The starting design was an 84-residue minibinder modelled against a Knr4/Smi1-like domain-containing protein from Thermoactinomycetaceae.

Target sequence: MNDFSFLKKYVLPSEHVEAPPGQKHVFYPLNKREVEEAEQRLNRTFPKELREFYFQIGYGFLCNNQVSFTTRIMDLHSIADLILGEDFWEDYDLVDEIAERPHRFPFFELGNDSLIFLDLSQETSAGIHPVDYAGIIIADSIEEFVRKLDARENYYLFIEI

Starting binder: GSNSVKIEVEKVGDEYILRVDVGGRKVTYRSRIRSELADQLAELLGTNREAQKNALKELYEAARENKDAYKIYVYLARRIKAAE

A model of the two together, with the target as the first chain:
Amino acid sequence: MNDFSFLKKYVLPSEHVEAPPGQKHVFYPLNKREVEEAEQRLNRTFPKELREFYFQIGYGFLCNNQVSFTTRIMDLHSIADLILGEDFWEDYDLVDEIAERPHRFPFFELGNDSLIFLDLSQETSAGIHPVDYAGIIIADSIEEFVRKLDARENYYLFIEI
Amino acid sequence: GSNSVKIEVEKVGDEYILRVDVGGRKVTYRSRIRSELADQLAELLGTNREAQKNALKELYEAARENKDAYKIYVYLARRIKAAE
Repeated sequence: MNDFSFLKKYVLPSEHVEAPPGQKHVFYPLNKREVEEAEQRLNRTFPKELREFYFQIGYGFLCNNQVSFTTRIMDLHSIADLILGEDFWEDYDLVDEIAERPHRFPFFELGNDSLIFLDLSQETSAGIHPVDYAGIIIADSIEEFVRKLDARENYYLFIEI
Repeated sequence: GSNSVKIEVEKVGDEYILRVDVGGRKVTYRSRIRSELADQLAELLGTNREAQKNALKELYEAARENKDAYKIYVYLARRIKAAE
């Protein structure tokens, strides 16, 4: 079940509003047209749970109070540009890394050129895919991933194998 | 070269400051509104596709450590795509 309601208090009223200082997470709302435009660029729909996240919450920063790097649910067109290898991405090793793993869908950026993916080769329930970091499943869904991250920033670094 | 772009983003009080160097031409923009900075940058870049790509790259790389740079990047990318 896609229940992201615990994050709604961090969604700004509109994309142009500034976040209050010190807000733990910061999300910028998206409208339906923006999501559909990005899907047209990709010639596919976003994975179901990610699409629901965009409709219910948007894109933006989790654990925004970190000092060194931003960690974020990627905006729509960054994902599209990255997958398609368009604009400045054509020269980045990241494009090749994504092309090498076609069953992995990028959705979360760690700010150090590392990504977290949905593993589209697996389903934990209908239309719900597990979350993969560095070849390790770190959550059974985006909902579980964001709940774990809300409870403990950087939890993905401490997963026991 | 003439299409090289360097960008710095800073917040001082309630203002955002965007310092841009395009091919040695230095310009500074100030606004309380990040989308206004992206609009000004888009006007500076015009239809120069190489400078546009370099500016987007600079902002995206700055976004590793600067959340305001990320928002300016998102607004600039939207502005450039809307003009295509």

The binder sat on a largely acidic surface, mainly through its second and third helices. From helix 2, Leu56, Lys57 and Tyr60 gathered around the target's Phe88, while from helix 3, Tyr70, Val74, Tyr75 and Arg78 covered the region around the target's Glu15, Tyr59 and Asp75. All structures and effects on binding described here were computed rather than measured. Each variant was made from the best design so far and compared with it.

The first variant, Y16R/K81T, was predicted to diminish binding sharply and was set aside. Tyr16, on the binder's second strand, had hydrogen-bonded to the target's Glu18, and Lys81 in helix 3 had formed a salt bridge with the target's Asp87. The variant could not be placed reliably on the target, so its contacts were unknown and neither swap could be singled out.

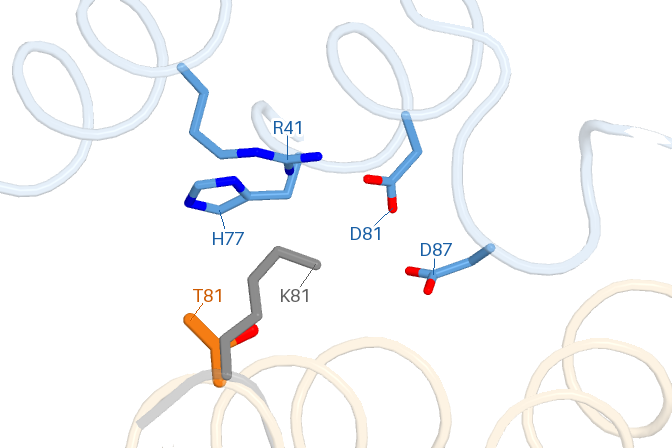
K81T, with the variant laid onto the starting pose, showing the old side chain in gray, the new one in orange and target residues Arg41, His77, Asp81 and Asp87 in blue. These views use one predicted model apiece and draw its polar contacts as dashes; a bond that most other predictions lack is treated as absent in the text.

Y70M, in helix 3, was predicted to boost binding greatly and gave the best design so far. The tyrosine had rested against the target's Tyr59, Phe61 and Arg72 and hydrogen-bonded to Asp75. Methionine gave up those hydrogen bonds and lay against the target's Phe61, Thr70 and Arg72, while the binder's Arg34 and Ser35 gained hydrogen bonds to the target's Glu18 and His16. A slimmer, flexible side chain may have let the whole binder settle more comfortably.

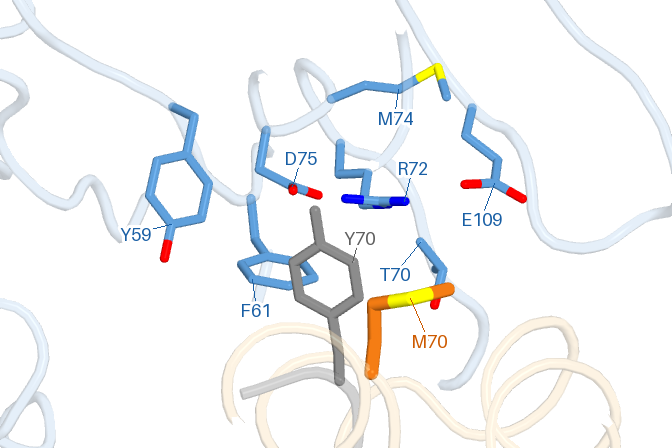
Y70M among target residues Tyr59, Phe61, Thr70, Arg72 and Asp75.

Further along helix 3, Y75F was expected to help, and it was carried forward. Tyr75 had hydrogen-bonded to the target's backbone at Glu15 and His16. Phenylalanine, which lacks the hydroxyl, stayed against Glu15 and also met the target's Tyr28, while the binder's Ser35 picked up a bond to the Glu15 backbone. The ring probably found a better seat once it no longer had a hydroxyl to accommodate.

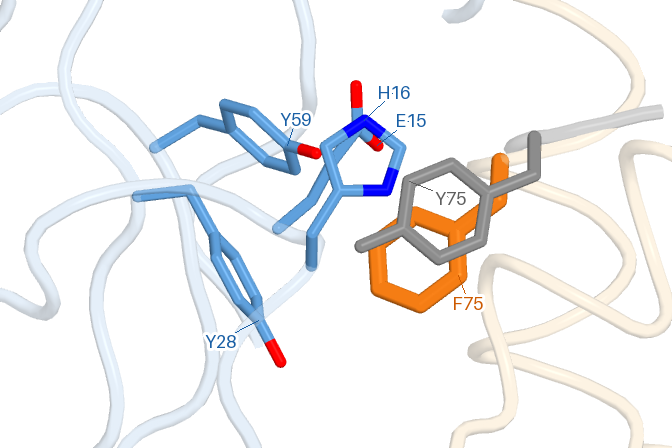
Y75F beside target residues Glu15, His16, Tyr28 and Tyr59.

The pair L56I/V74H was expected to hurt badly and was dropped. In helix 2, isoleucine touched the target's Phe88 just as leucine had. In helix 3, Val74 had fitted against the target's Tyr59 and Asp75, and histidine added hydrogen bonds to both and to Arg72. A larger polar ring may have been costly in a space suited to valine, despite its extra bonds, though the swap was not tested alone.

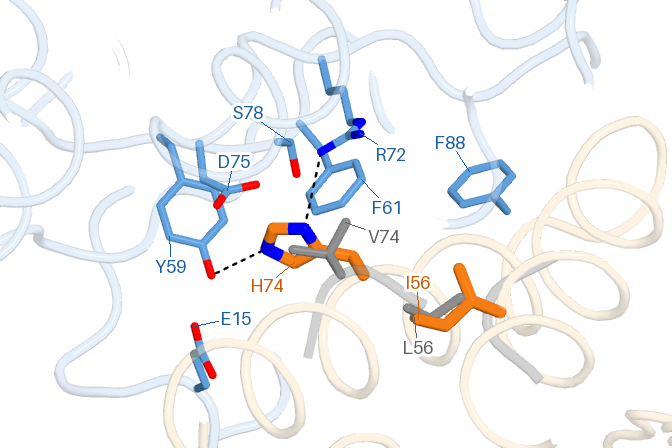
V74H and L56I with target residues Tyr59, Arg72, Asp75 and Phe88.

I33V/R64E left predicted binding about the same and was not kept. At binder loop position 33, valine preserved isoleucine's contacts with the target's His16 and Glu18. In helix 2, Arg64 lost its salt bridge to the target's Asp113, and the glutamate lay against neighbouring Asn112 instead. Tolerance of a charge reversal suggested that this bridge contributed little.

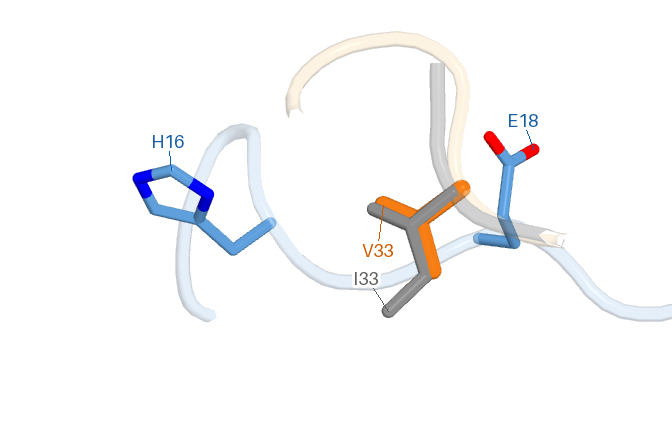
I33V next to target residues His16 and Glu18.

With S35A/R64K, the prediction was a boost to binding, and both swaps joined the best design so far. Alanine in helix 1 gave up serine's hydrogen bonds to the target's Glu15 and His16 but stayed in contact with both, and the binder's Asp39 gained a bond to His16. Lysine at position 64 kept the salt bridge to the target's Asp113. The contacts did not reveal which swap was responsible.

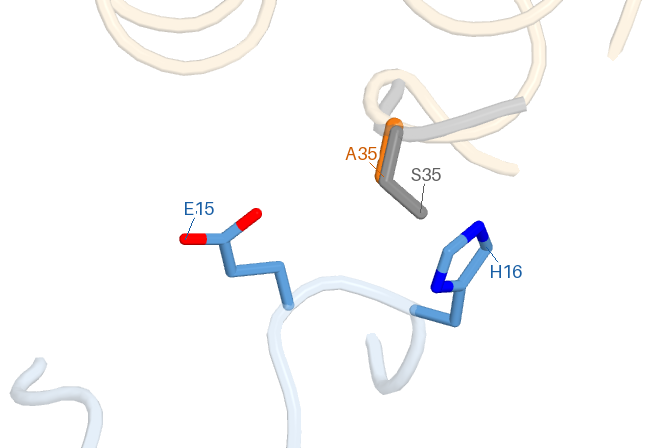
S35A beside target residues Glu15 and His16.

A35V/K67N was predicted to diminish binding and was discarded. Valine touched the same target residues as alanine, but the bond from the binder's Asp39 to the target's His16 disappeared. In helix 3, asparagine exchanged lysine's hydrogen bond to the target's Gln66 backbone for one to Thr70. Either added bulk near His16 or the loss of a positive charge could have been the cause.

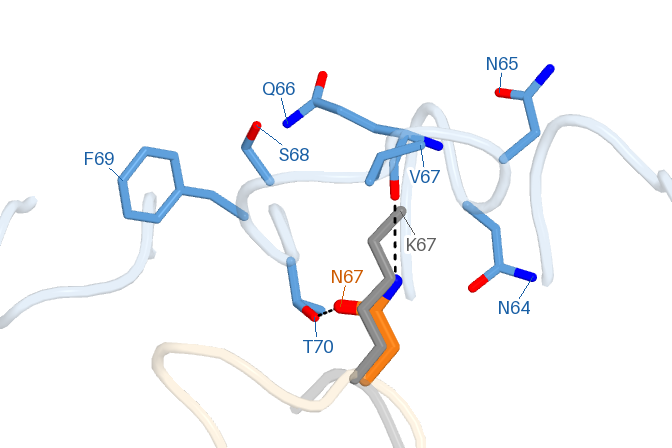
K67N along the target loop from Asn64 to Thr70.

On its own, K81I was expected to hurt, so lysine stayed. In the best design so far, this helix 3 residue lay against the target's Arg41 and His77 and formed a salt bridge with Asp81. Isoleucine retained only the His77 contact. Pairing with the acid apparently outweighed any repulsion between the lysine and Arg41.

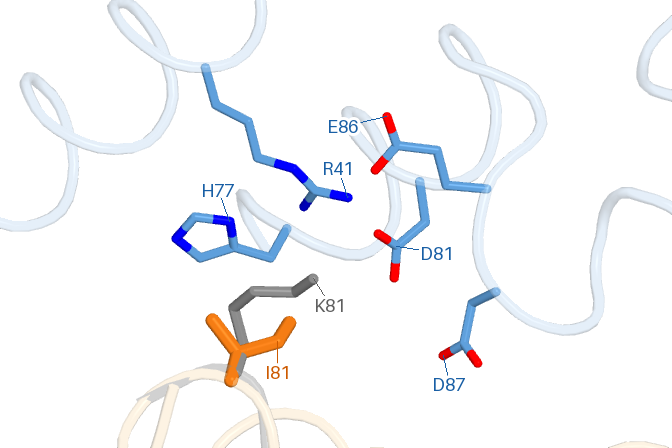
K81I among target residues Arg41, His77, Asp81 and Asp87.

K57R, in helix 2, made no appreciable difference to predicted binding and was not adopted. Arginine, like lysine, leaned on the target's Phe88 and paired with Asp91. Both offer a long chain ending in a positive charge, which seemed to serve equally well.

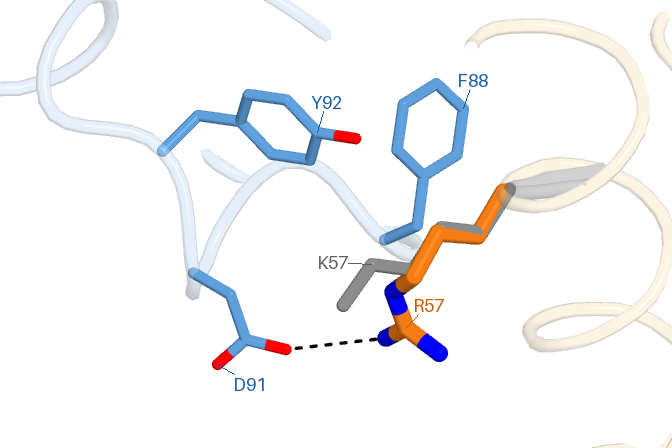
K57R with target residues Phe88, Asp91 and Tyr92.

L56I/M70Q was expected neither to help nor to hurt, and the best design so far stood. Isoleucine again kept the contact with the target's Phe88, which made histidine the likelier culprit in L56I/V74H. Met70 had by now been resting on the target's Thr70, whereas glutamine touched Phe69 and hydrogen-bonded to the Ser68 backbone. This fitted the idea that binder position 70 suited a slender, flexible chain, whether polar or not.

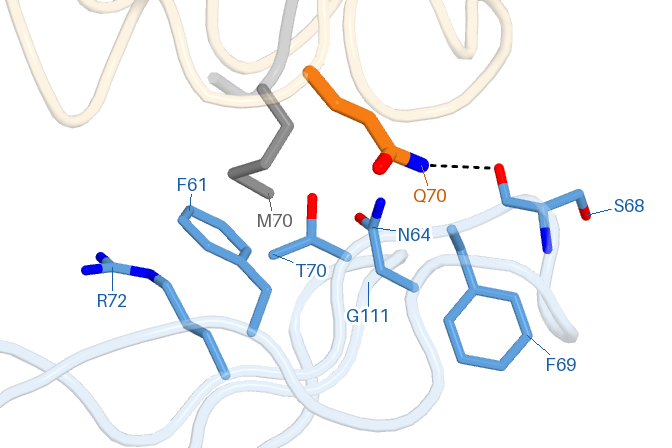
M70Q near target residues Phe61, Ser68, Phe69 and Thr70.

Predicted binding held roughly level with A35S/F75S, which was not retained. Ser35 regained its hydrogen bond to the target's His16 as the binder's Asp39 lost its own. Ser75 replaced the ring's packing against the target's Glu15 and Tyr28 with a hydrogen bond to Glu15. At least in this pairing, a small polar residue could apparently stand in for phenylalanine.

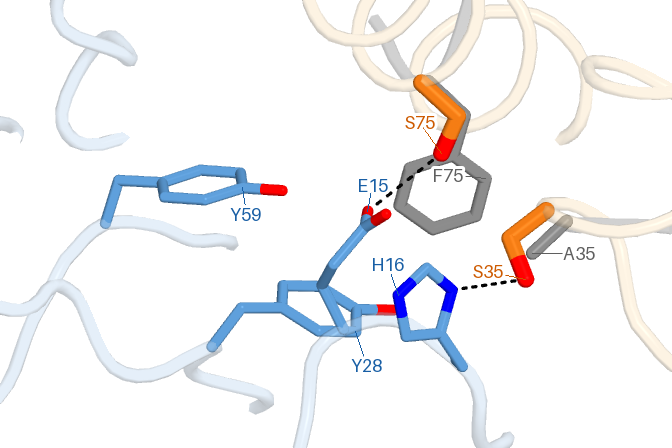
A35S and F75S with target residues Glu15, His16, Tyr28 and Tyr59.

Y60L/K71F had little net effect on predicted binding and was passed over. Tyr60 in helix 2 had nestled against the target's Phe88, Trp89 and Tyr92 while hydrogen-bonding to Glu109 and Asp113; leucine kept only Phe88 and Trp89. In helix 3, phenylalanine extended Lys71's contact with the target's Phe61 to Tyr28 and Asn64. A loss at one site may have offset a gain at the other, or both swaps may have been neutral.

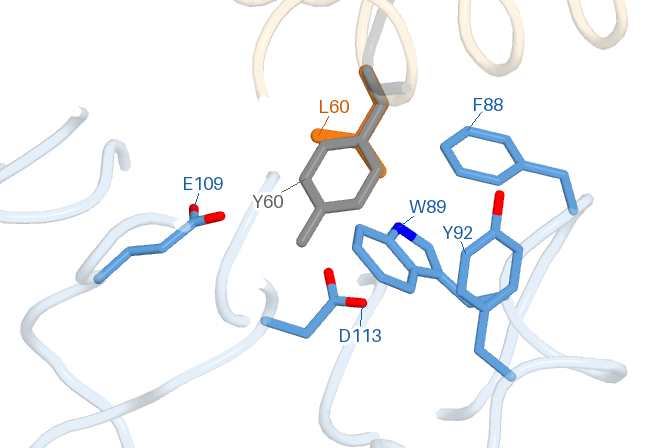
Y60L among target residues Phe88, Trp89, Tyr92, Glu109 and Asp113.

The loop swap R32K was predicted to leave binding essentially unchanged, and arginine remained. Both side chains only grazed the target's Glu18, so there was little for such a conservative change to disturb.

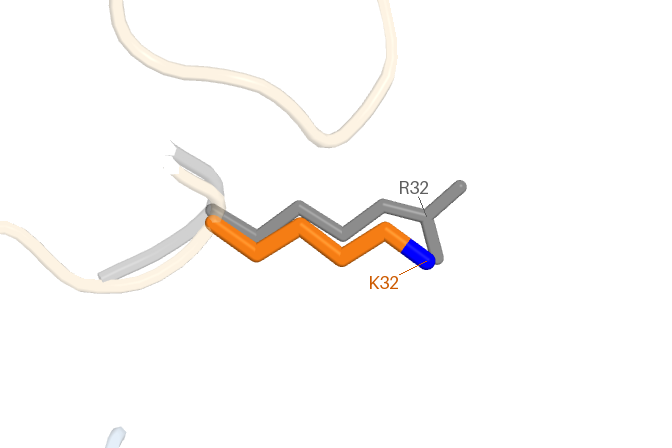
R32K, with no target residue close enough to be drawn.

R34H/Y60E was expected to hurt and was rejected. Arg34 in helix 1 had held the target's Glu18 through a salt bridge and a backbone hydrogen bond, whereas histidine found no lasting partner. Glutamate at position 60 hydrogen-bonded to the target's Tyr92, but lost the aromatic packing and brought a negative charge close to Glu109 and Asp113. Both the broken bridge and the repulsion plausibly contributed.

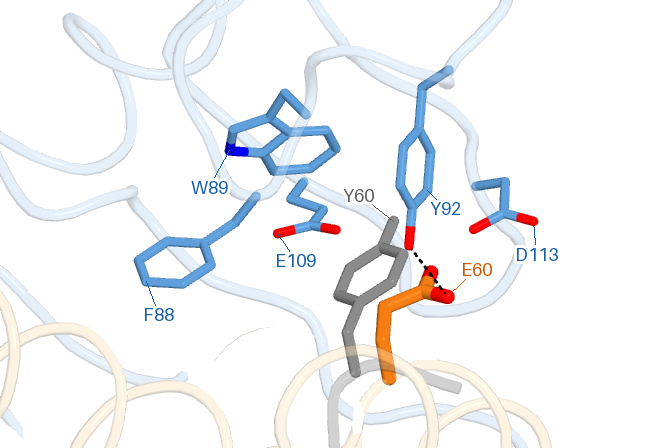
Y60E facing target residues Phe88, Trp89, Tyr92, Glu109 and Asp113.

For L56I/Y73T, expected binding was about the same, and neither swap was taken forward. Position 56 still met the target's Phe88. Tyr73 in helix 3 had touched that ring too, but the shorter threonine made no consistent contact, suggesting that this part of the packing was dispensable.

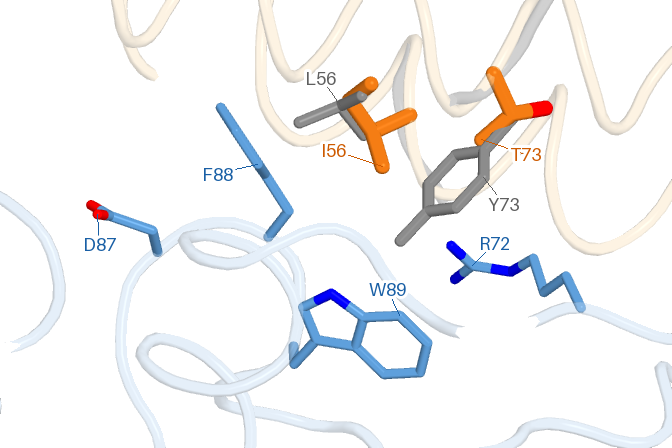
L56I and Y73T with target residues Arg72, Asp87, Phe88 and Trp89.

R32Q/E36F brought no clear change in predicted binding and was left behind. Glutamine, like arginine, merely brushed the target's Glu18. In helix 1, phenylalanine settled against the target's His16, which Glu36 had hardly reached. Extra packing at this spot seemed to add little.

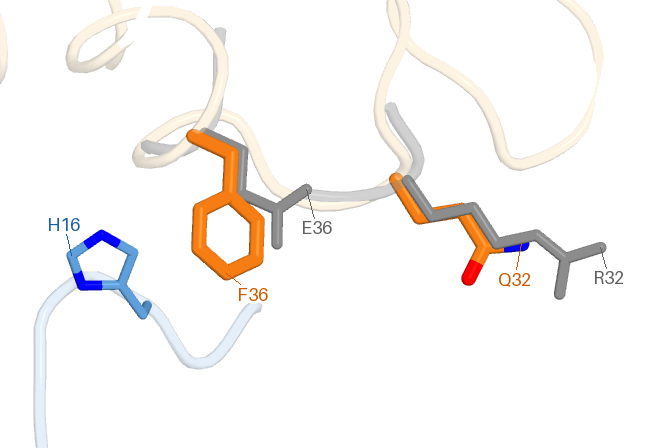
E36F and R32Q with target residue His16.

Y60K was predicted to bind about as well as the best design so far, which kept its tyrosine. Lysine lost the packing against the target's Phe88, Trp89 and Tyr92, but turned the hydrogen bonds with Glu109 and Asp113 into salt bridges. Taken with the leucine and glutamate variants, this suggested that position 60 could work through either the aromatic cluster or the acidic pair, and that a negative charge suited neither.

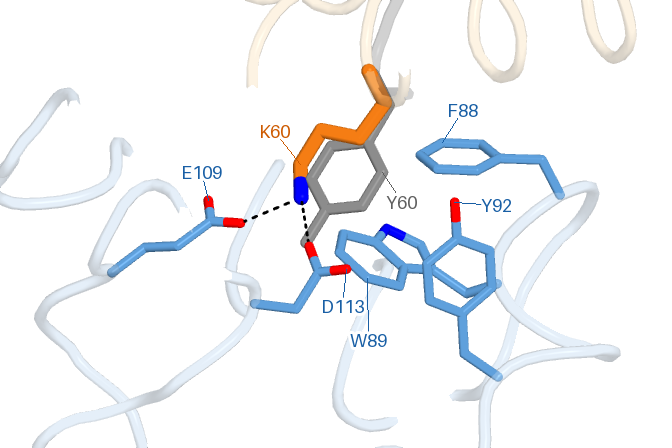
Y60K beside target residues Phe88, Trp89, Tyr92, Glu109 and Asp113.

F75Y/R78L, both in helix 3, was predicted to diminish binding severely and was not kept. Arg78 had formed salt bridges with the target's Glu15, Glu34 and Asp75 and had both leaned on and hydrogen-bonded to Tyr59. Leucine scarcely reached this site. Tyrosine at position 75 touched the target's His16 in place of Tyr28 and undid an earlier favorable swap. Losing the arginine's network probably did much of the damage, but its share was not isolated.

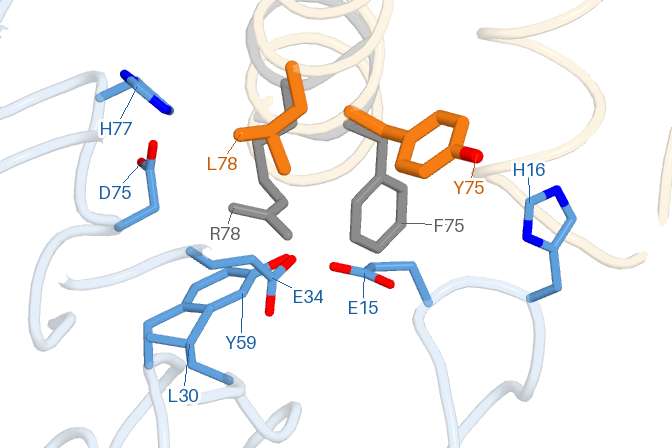
R78L and F75Y with target residues Glu15, His16, Glu34, Tyr59 and Asp75.

The best design overall carried S35A/R64K/Y70M/Y75F. It was predicted to bind far better than the start, and its interface was modelled with confidence.

Its sequence: GSNSVKIEVEKVGDEYILRVDVGGRKVTYRSRIRAELADQLAELLGTNREAQKNALKELYEAAKENKDAMKIYVFLARRIKAAE

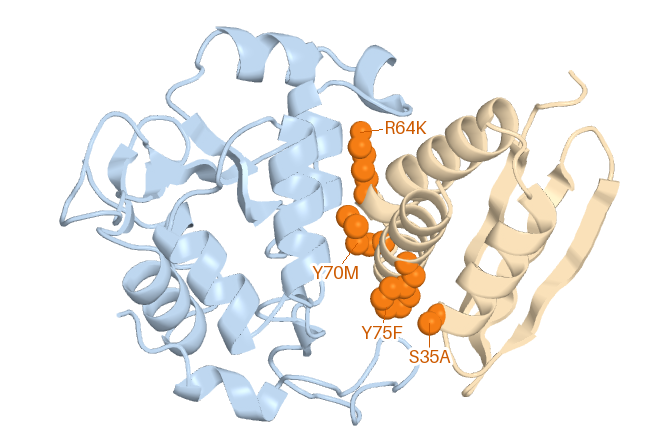
The whole final complex, with the target in pale blue, the binder in pale orange and the side chains changed by S35A/R64K/Y70M/Y75F as orange spheres.

Against this target, the predictions favored a binder whose helix 3 brought positive charge to the acidic surface, with Arg78 among the target's Glu15, Glu34 and Asp75, and Lys81 beside its Asp81. On the same helix, they preferred a flexible chain such as methionine to tyrosine at position 70, phenylalanine to tyrosine at 75, and probably a compact valine at 74. Helix 2 covered the target's Phe88 with an aliphatic residue at 56 and a long basic one at 57, while position 60 accepted tyrosine, lysine or, alongside K71F, leucine. In helix 1, the favored arrangement had Arg34 paired with the target's Glu18 and a small residue at 35. Binder positions 32, 33, 36, 64 and 73 appeared tolerant of the swaps tried.

The predictions argued most directly against tyrosine at binder positions 70 and 75 and isoleucine at 81. Paired swaps also cast suspicion on removing Arg34 or Arg78, on histidine at 74 and on an acid at 60, and the combinations Y16R/K81T and A35V/K67N were disfavored. Added hydrogen bonds were a poor guide to predicted binding, since every variant carried forward gave some up at a swapped position.